The target was a winged helix-turn-helix domain-containing protein from Bacteroidales.

Target sequence: MKAKRAIYKLITSNPKVTTAQMADKLNISTRQVQKYLKRLTEQNLIVKEGSRINGSWKILDEEYTDFFGRI

Starting antibody Fv, with residues numbered sequentially along each chain: VH: QVQLQQSGAELSKPGASVKMSCKASGYTSTNAFMHWIKQRPGQGLEWIGYIIPANGYTEYNQNFKDKATLTADKSSSTAYMELSSLTSEDSAVYYCARSDKSDVYWGQGTTLTVSS VL: DIQLTQSPSSLAVSAGDNVTMSCKSSQSLLDSVFKVELVAWYQQKPGQSPKLLIYWASKRESGVPDRFTGSGSGTDFTLTISRVQVEDLAIYYCHQAYDGTTFGGGTKLEIK

Folding the sequences together gives this model.
Amino acid sequence: MKAKRAIYKLITSNPKVTTAQMADKLNISTRQVQKYLKRLTEQNLIVKEGSRINGSWKILDEEYTDFFGRI
Amino acid sequence: QVQLQQSGAELSKPGASVKMSCKASGYTSTNAFMHWIKQRPGQGLEWIGYIIPANGYTEYNQNFKDKATLTADKSSSTAYMELSSLTSEDSAVYYCARSDKSDVYWGQGTTLTVSS
Amino acid sequence: DIQLTQSPSSLAVSAGDNVTMSCKSSQSLLDSVFKVELVAWYQQKPGQSPKLLIYWASKRESGVPDRFTGSGSGTDFTLTISRVQVEDLAIYYCHQAYDGTTFGGGTKLEIK
């Protein structure tokens, strides 16, 4: 919900943002951050690239209606 | 220009199942959400759920999780909704809808009549 | 679940009148991250699919006449139609995208 949209915004601002950085900025647990990242991935809104040691997030440029409020 | 073409009207018996389709044409993304909406005669709009054709991910309104099953075939740009265990309460027009950055597109609706 | 309550359920007016209709939400629809109200208004004319008029509570969709005005914040939202025309005969639905998707029960506008 709110935290999910906030995580999406943090990723657009910094594709290299870490789970710990997001948790700290949002004042929520890393487990909660991981839950929202999983939901965003399942919704095909983000994908993790370079999943080894220096992965970064990629925004999949899609019609994310929660983000735009049309439907 | 995106267009959504829905399958034709359905006449069904109580207890049966029906599967209807929504074919997207024009410049469409398989990553977009395809929503389904129910409207009973003289009633308001009721959101059923959505599917992301690119990976098959779905979310459902809790009221429909045991009624509707959403699937998609991205090679044909077609989304499907199956309604099971039909009752007269399922008699309605069913819409598919999606948006992009520019607009929201609605199908023309599929009318389902469930008669005893 | 977020509940949207629209009022009135119906109204009848003369062409040229101004009308106002209400949508009230069971919780705030302000997204504090993006600073937008996640509320839309749809118009459905008889025999047609719904058409988006307004999103983010007050932003007009392209091609929508400026006599359609959305306003409000938090839990209380309003659609105003100035100088109503015969073609505005429709049911108007509010819609939230804050958490899931919900439509209000609709306001039917008739022209006398």

All structures and binding outcomes described here were computed, not measured, and should be read as predictions rather than experimental results.

The first mutant carried serine in place of Tyr57 in the second CDR of the heavy chain. Tyr57 had hydrogen-bonded to target Arg39 and packed against target Glu42 and Gln43. The mutant ranked level with the parent, which was retained. Ser57 kept only the contact with Gln43. Elsewhere, heavy Glu59 gained a salt bridge with target Lys4, while light Val33 lost its backbone hydrogen bond to target Lys9. The small serine gave up most of the tyrosine's contacts, and the new salt bridge may have helped to offset that loss.

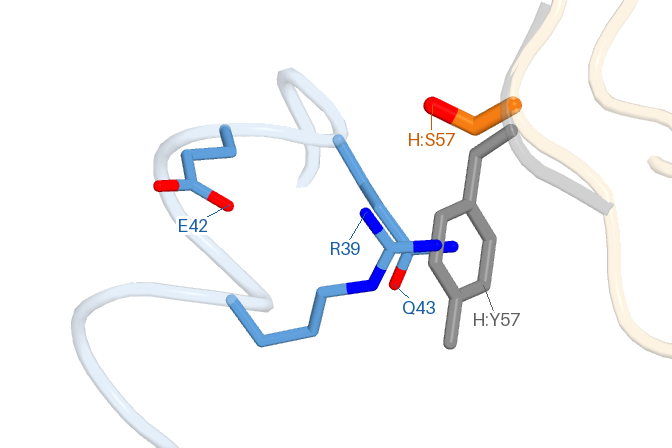
Close-up of serine in place of heavy Tyr57, with the old side chain gray, the new one orange and target residues Arg39, Glu42 and Gln43 blue; the old binder is laid onto the new pose. Dashes in these pictures mark polar contacts in a single prediction; the text goes by what most predictions agree on, which may be fewer bonds.

The next mutant combined three substitutions in the first CDR of the light chain: tyrosine in place of Leu30, tyrosine in place of Phe34 and isoleucine in place of Val36. In the parent, only Phe34 had steady target contacts, packing against Arg5 and Lys9. The mutant ranked better and became the parent. Tyr34 kept both contacts and added target Phe68, Ile36 came into slight contact with target Phe67 and Phe68, and Tyr30 still had no steady contact. Light Ser32, itself unchanged, gained a hydrogen bond to target Lys2. The added aromatic and aliphatic contact with Phe68 probably contributed, although the three substitutions were not separated.

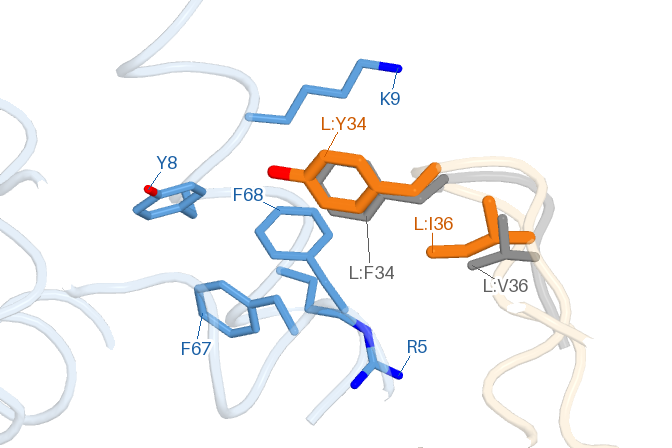
Close-up of tyrosine in place of light Phe34 and isoleucine in place of light Val36, near target residues Arg5, Tyr8, Lys9, Phe67 and Phe68.

The following mutant had tryptophan in place of Phe33 in the first CDR of the heavy chain. Phe33 had packed against target Gln43 and Asp66. With this single substitution the modelled interface improved, and the mutant became the parent. Trp33 retained both packing contacts and extended them to target Leu45. Its side chain also hydrogen-bonded to the backbone of Gln43, and its own backbone hydrogen-bonded to Asp66. A likely reason is that tryptophan offers a larger aromatic surface than phenylalanine, together with a polar group that can hydrogen-bond.

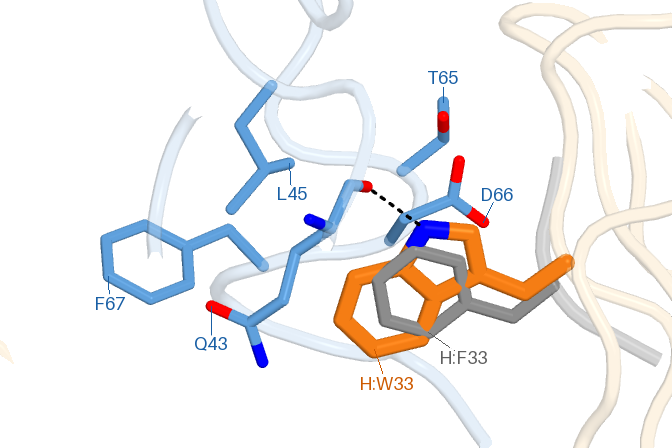
Close-up of tryptophan in place of heavy Phe33, with target residues Gln43, Leu45, Thr65, Asp66 and Phe67.

The same position was then changed again, with asparagine in place of Trp33. The tryptophan had been in contact with target Gln43, Leu45 and Asp66, as just described. Predicted affinity decreased, and the parent was kept. Asn33 hydrogen-bonded to Asp66 and packed against it but no longer reached Gln43 or Leu45. Heavy His35 gained a hydrogen bond to Asp66. The loss of a broad aromatic surface probably outweighed these polar contacts.

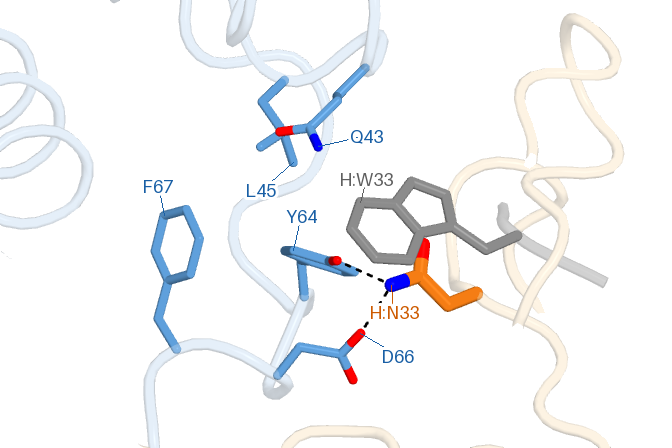
Close-up of asparagine in place of heavy Trp33, with target residues Gln43, Leu45, Tyr64, Asp66 and Phe67.

Two heavy-chain substitutions came next: lysine in place of Tyr57 and phenylalanine in place of Val104, the latter in the third CDR. Tyr57 had packed against target Glu42 and Gln43, and Val104 against target Ile71. This mutant ranked lower and was not carried forward. Lys57 made only slight contact with Glu42, Phe104 packed against target Phe68 instead of Ile71, and the whole binding pose shifted. Heavy Trp33 moved from Asp66 to target Arg70, and heavy His35 lost its packing against Ile71. The larger ring at position 104 may have disturbed the fit, but the effects of the two substitutions cannot be told apart.

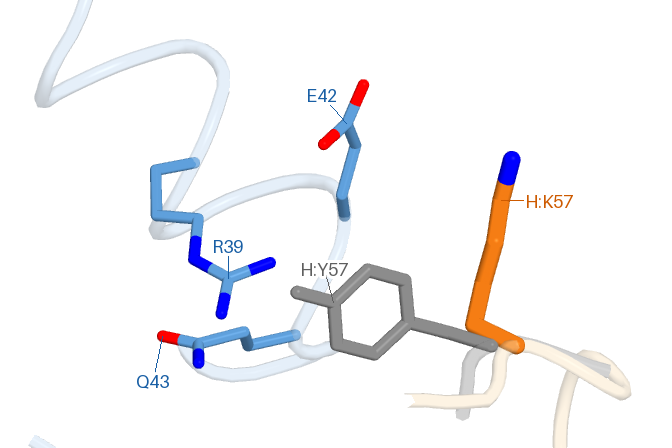
Close-up of lysine in place of heavy Tyr57, with target residues Arg39, Glu42 and Gln43.

Another mutant placed tryptophan in place of both Ser99 and Asp100 in the third CDR of the heavy chain. Ser99 had lain in slight contact with target Thr65, Asp66, Arg70 and Ile71, while the backbone of Asp100 had hydrogen-bonded to Arg70. The result was a predicted loss, and the parent stood. This came despite new contacts: Trp99 packed against target Tyr64 and Arg70 and hydrogen-bonded to the backbone of Thr65, and Trp100 packed against Tyr64. On the light chain, Ile36 lost its packing against target Phe68, and Leu52 its packing against Arg70. The bulk of two tryptophans may have cost the light chain some of its fit.

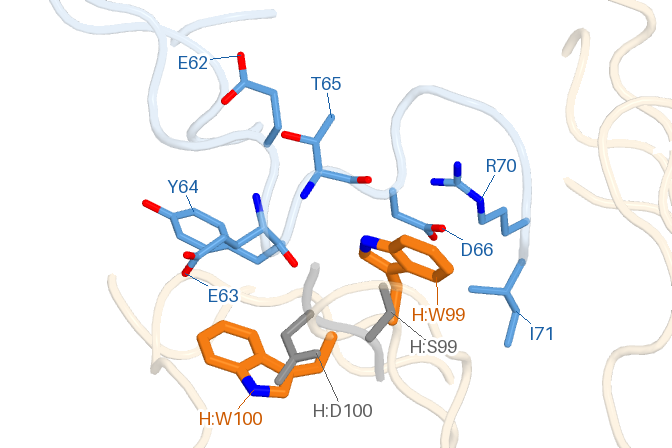
Close-up of tryptophan in place of heavy Ser99 and heavy Asp100, with target residues Glu62, Glu63, Tyr64, Thr65, Asp66, Arg70 and Ile71.

Three light-chain substitutions were then combined: valine in place of Asp31, threonine in place of Tyr34 and arginine in place of Tyr55. Asp31 had formed a salt bridge with target Arg5. Tyr34 had packed against target Arg5, Lys9, Tyr64 and Phe68 and hydrogen-bonded to the backbone of Lys9, and Tyr55 had packed against target Arg70. The mutant ranked far lower, and the parent was unchanged. Val31 only packed against Arg5, Thr34 had no steady contact, and Arg55 packed against target Phe67 as the pose shifted. The combined loss of a negative charge facing Arg5 and of two aromatic contacts is a plausible explanation, though no single substitution can be blamed.

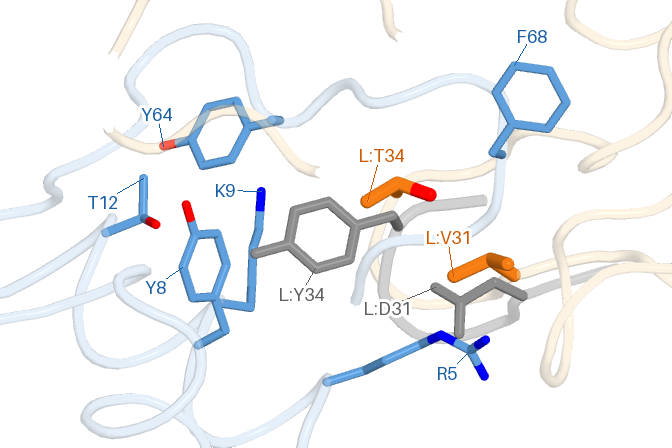
Close-up of valine in place of light Asp31 and threonine in place of light Tyr34, with target residues Arg5, Tyr8, Lys9, Thr12, Tyr64 and Phe68.

A further mutant carried leucine in place of heavy Asn31, asparagine in place of heavy Glu59 and aspartate in place of light Ser32. Asn31 had hydrogen-bonded to target Asn44 and Glu59 to target Gln43, while Ser32 had made slight contact with target Lys2. The modelled interface deteriorated, so the parent remained in place. Asp32 did form a salt bridge with Lys2, but Leu31 merely packed against Asn44, and Asn59 had no steady contact. The hydrogen bonds lost on the heavy chain may have mattered more than the added charge pair, but the substitutions were tested only together.

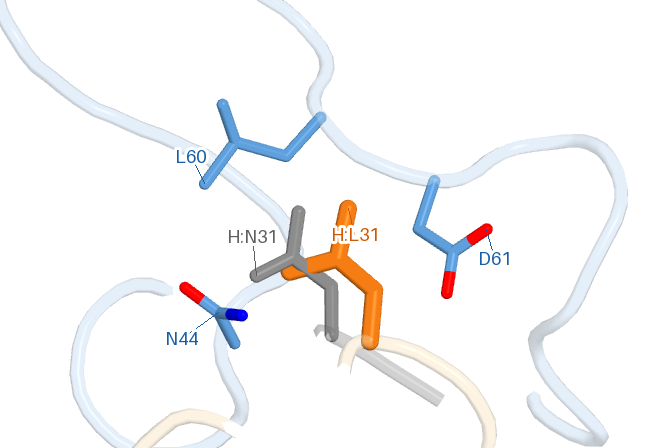
Close-up of leucine in place of heavy Asn31, with target residues Asn44, Leu60 and Asp61.

In the next mutant, tyrosine took the place of heavy Trp33 and methionine the place of light Leu38. Trp33 still had its contacts with target Gln43, Leu45 and Asp66, and Leu38 packed against target Phe68. The pair ranked worse than the parent and was dropped. Tyr33 kept the hydrogen bond to the backbone of Gln43 but lost every other contact of the tryptophan, whereas Met38 still packed against Phe68. Light Ile36 lost its own packing against Phe68. The smaller ring at heavy position 33 is a likely contributor, with some doubt left by the second substitution.

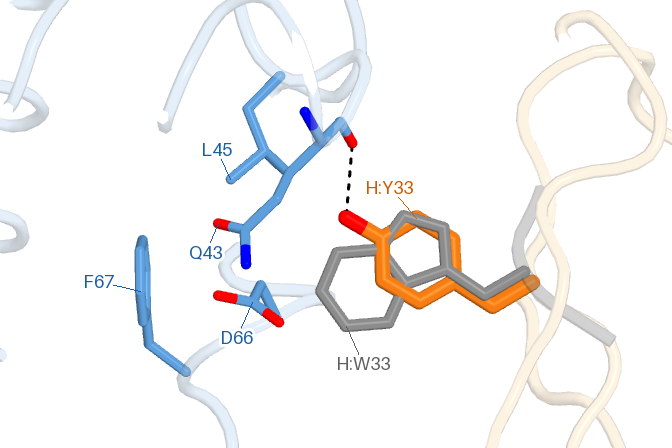
Close-up of tyrosine in place of heavy Trp33, with target residues Gln43, Leu45, Asp66 and Phe67.

Two substitutions in the third CDRs followed: glycine in place of heavy Asp103 and glutamate in place of light Asp99. Both old residues sat at the margin, Asp103 in slight contact with target Arg70 and Asp99 with target Met1. There was a predicted gain, and the mutant became the parent. Gly103 had no steady contact, and Glu99 touched Met1 as lightly as before. The contacts do not explain the result, nor do they show which substitution was responsible.

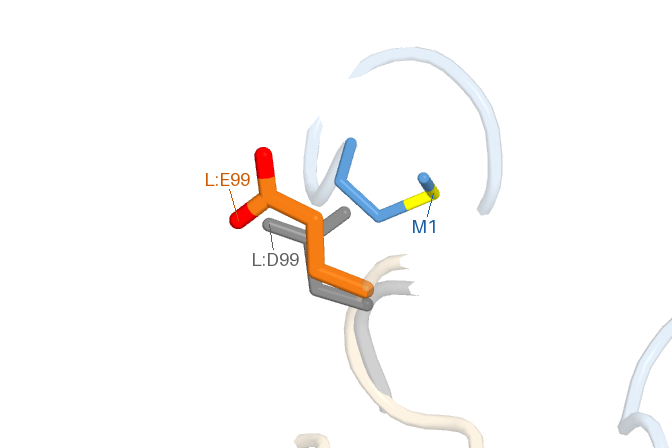
Close-up of glutamate in place of light Asp99, with target residue Met1.

The next mutant had glutamate in place of heavy Ser99 and aspartate in place of light Tyr98. Ser99 had hydrogen-bonded to the backbone of target Thr65, and the backbone of Tyr98 to target Arg5. Predicted affinity decreased sharply, and the parent was retained. Asp98 kept the backbone hydrogen bond and added a salt bridge with Arg5. Glu99, however, lost the contact with Thr65 and packed against target Ile71, and heavy Trp33 lost its contacts with target Asp66. Extra negative charge near Asp66 may have been unfavorable, although the two substitutions were combined.

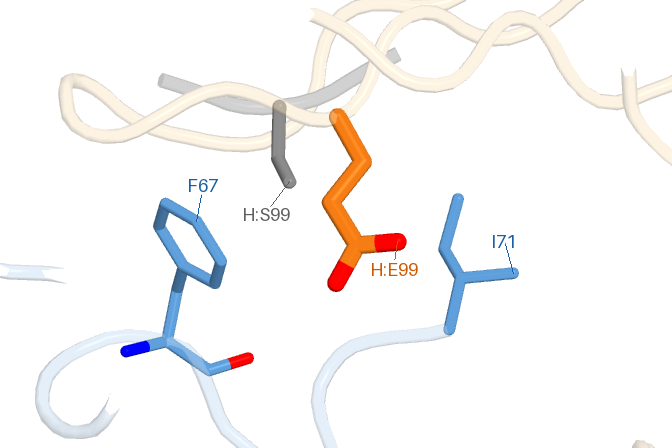
Close-up of glutamate in place of heavy Ser99, with target residues Phe67 and Ile71 and the old binder laid onto the new pose.

Phenylalanine in place of heavy Tyr57 was then paired with leucine in place of heavy Val104. Tyr57 had packed against target Glu42 and Gln43, and Val104 against target Arg70 and Ile71. This mutant ranked much worse and was set aside. Phe57 packed against target Arg39 and Glu42, Leu104 had no steady contact, and the pose shifted, with heavy Trp33 again leaving Asp66 for Arg70. The larger side chain at position 104 may have fitted poorly, but the pairing leaves the cause open.

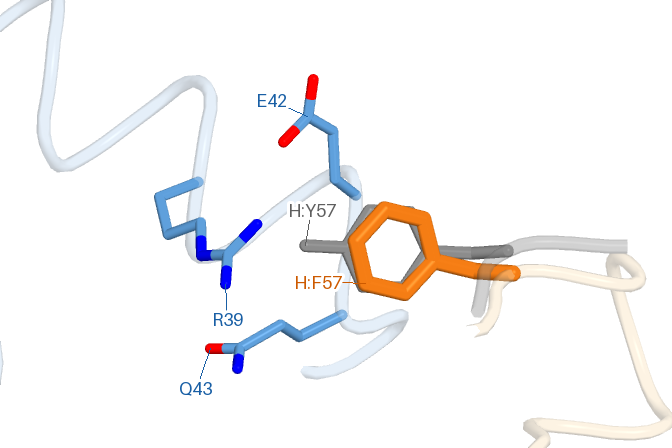
Close-up of phenylalanine in place of heavy Tyr57, with target residues Arg39, Glu42 and Gln43.

Glutamate in place of heavy Ser99 was next tried alone. The serine still hydrogen-bonded to the backbone of target Thr65. The single substitution brought a large predicted loss, and the parent stayed as it was. Glu99 made only slight contact with target Ile71, and heavy Trp33 again lost its contacts with Asp66, packing against target Tyr64 instead. This showed that the glutamate was enough to cause a large loss by itself, and repulsion from the like-charged Asp66 is a reasonable inference.

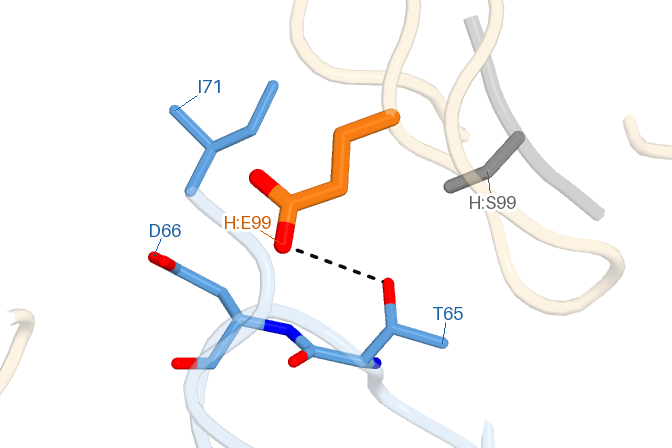
Close-up of glutamate in place of heavy Ser99, with target residues Thr65, Asp66 and Ile71.

Another single mutant had aspartate in place of light Tyr34. By now the tyrosine packed against target Arg5, Lys9, Tyr64, Phe67 and Phe68 and hydrogen-bonded to the backbone of Lys9. The mutant ranked far below the parent, which was kept. Asp34 formed a salt bridge with Lys9, but the tyrosine's packing was gone, as were light Ser32's hydrogen bond to target Lys2 and light Ile36's packing against Phe68. One charge pair probably could not replace an aromatic side chain set among so many neighbors.

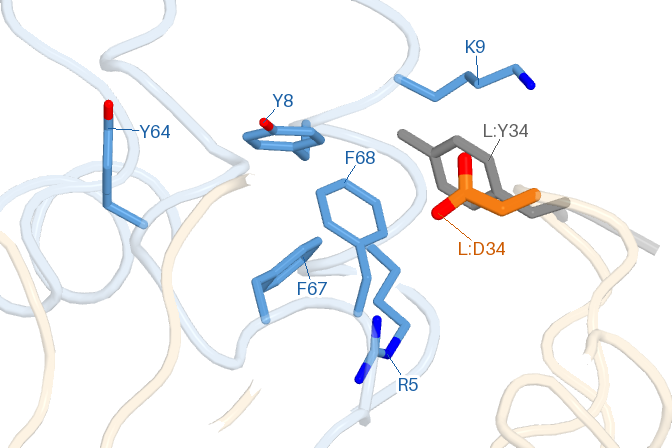
Close-up of aspartate in place of light Tyr34, with target residues Arg5, Tyr8, Lys9, Tyr64, Phe67 and Phe68.

Leucine in place of Arg98, at the start of the heavy chain's third CDR, was also tested alone. Arg98 had made only slight contact with target Ile71. The mutant ranked worse, and the parent was not replaced. Leu98 touched Ile71 just as lightly, and light Trp56 even gained a hydrogen bond to the backbone of target Phe68. The target contacts therefore do not account for the loss.

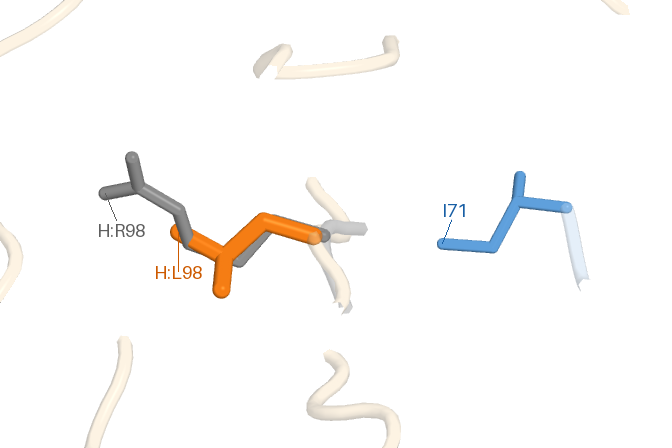
Close-up of leucine in place of heavy Arg98, with target residue Ile71.

The last mutant joined valine in place of heavy His35, glutamate in place of light Asp31 and phenylalanine in place of light Glu99. His35 had packed against target Ile71, Asp31 had formed a salt bridge with target Arg5, and Glu99 had made slight contact with target Met1. The modelled interface deteriorated severely, and the parent was kept. Val35 still packed against Ile71, but Glu31 packed against Arg5 without the salt bridge, and Phe99 had no steady contact. Heavy Trp33 lost its backbone hydrogen bond to Asp66, and light Ser32 its bond to Lys2. The longer acid may have suited Arg5 less well, but the three effects cannot be separated.

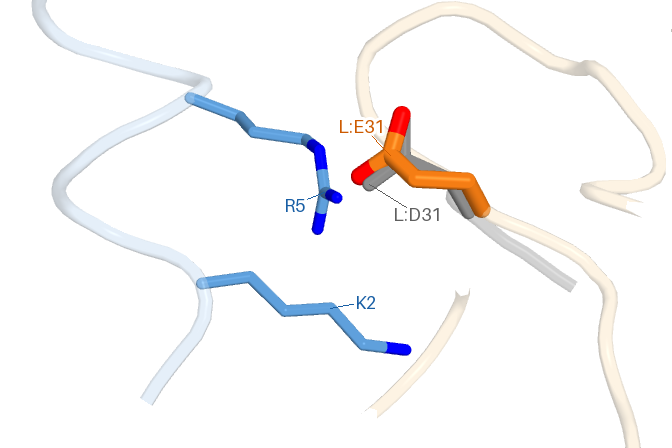
Close-up of glutamate in place of light Asp31, with target residues Lys2 and Arg5.

The best design overall was thus the mutant with glycine at heavy position 103 and glutamate at light position 99, which also carried the earlier tryptophan at heavy position 33 and the light-chain tyrosines 30 and 34 and isoleucine 36. It ranked far better than the starting antibody.

Final design, heavy and light variable domains: VH: QVQLQQSGAELSKPGASVKMSCKASGYTSTNAWMHWIKQRPGQGLEWIGYIIPANGYTEYNQNFKDKATLTADKSSSTAYMELSSLTSEDSAVYYCARSDKSGVYWGQGTTLTVSS VL: DIQLTQSPSSLAVSAGDNVTMSCKSSQSLYDSVYKIELVAWYQQKPGQSPKLLIYWASKRESGVPDRFTGSGSGTDFTLTISRVQVEDLAIYYCHQAYEGTTFGGGTKLEIK

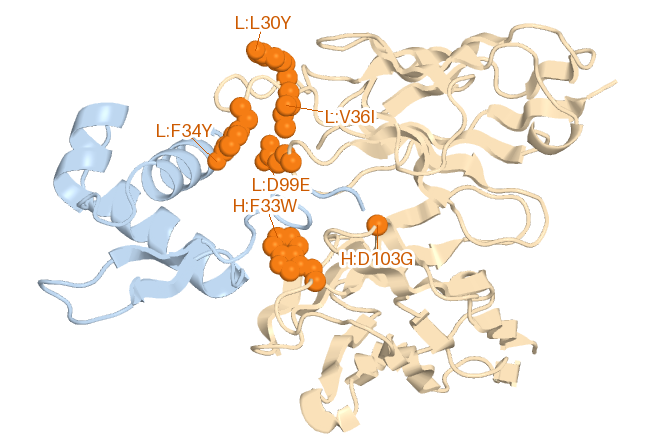
The whole final complex, with the target pale blue, the binder pale orange and the side chains that differ from the start shown as orange spheres.

The predictions favored a binder that sets large aromatic side chains against two parts of this target. At heavy position 33, tryptophan ranked above phenylalanine and asparagine in direct comparisons; tyrosine also ranked lower, though alongside a second substitution. Its partners were target Gln43, Leu45 and Asp66. At light position 34, tyrosine served the patch formed by Arg5, Lys9, Tyr64, Phe67 and Phe68. Aspartate there was strongly disfavored, and threonine appeared only in a triple mutant that ranked far lower.

Near target Thr65 and Asp66, heavy position 99 favored a small, uncharged serine. Glutamate was costly even alone, and tryptophan ranked lower when paired with another. An acid at light position 31 matched the positive charge of target Arg5, and aspartate looked preferable to valine or glutamate, although both were tested only in combinations. Valine at heavy position 104 likewise seemed better left alone, since phenylalanine and leucine appeared only in losing pairs. Heavy position 57 was more forgiving, as serine alone changed little; the losses with lysine and phenylalanine there came with changes at position 104.

New charge pairs were no substitute for lost packing or hydrogen bonds: mutants that gained salt bridges with Lys2, Arg5 or Lys9 still ranked lower. Contacts were also an incomplete guide, because they explained neither the gain from the paired changes at heavy position 103 and light position 99 nor the loss when heavy Arg98 was replaced.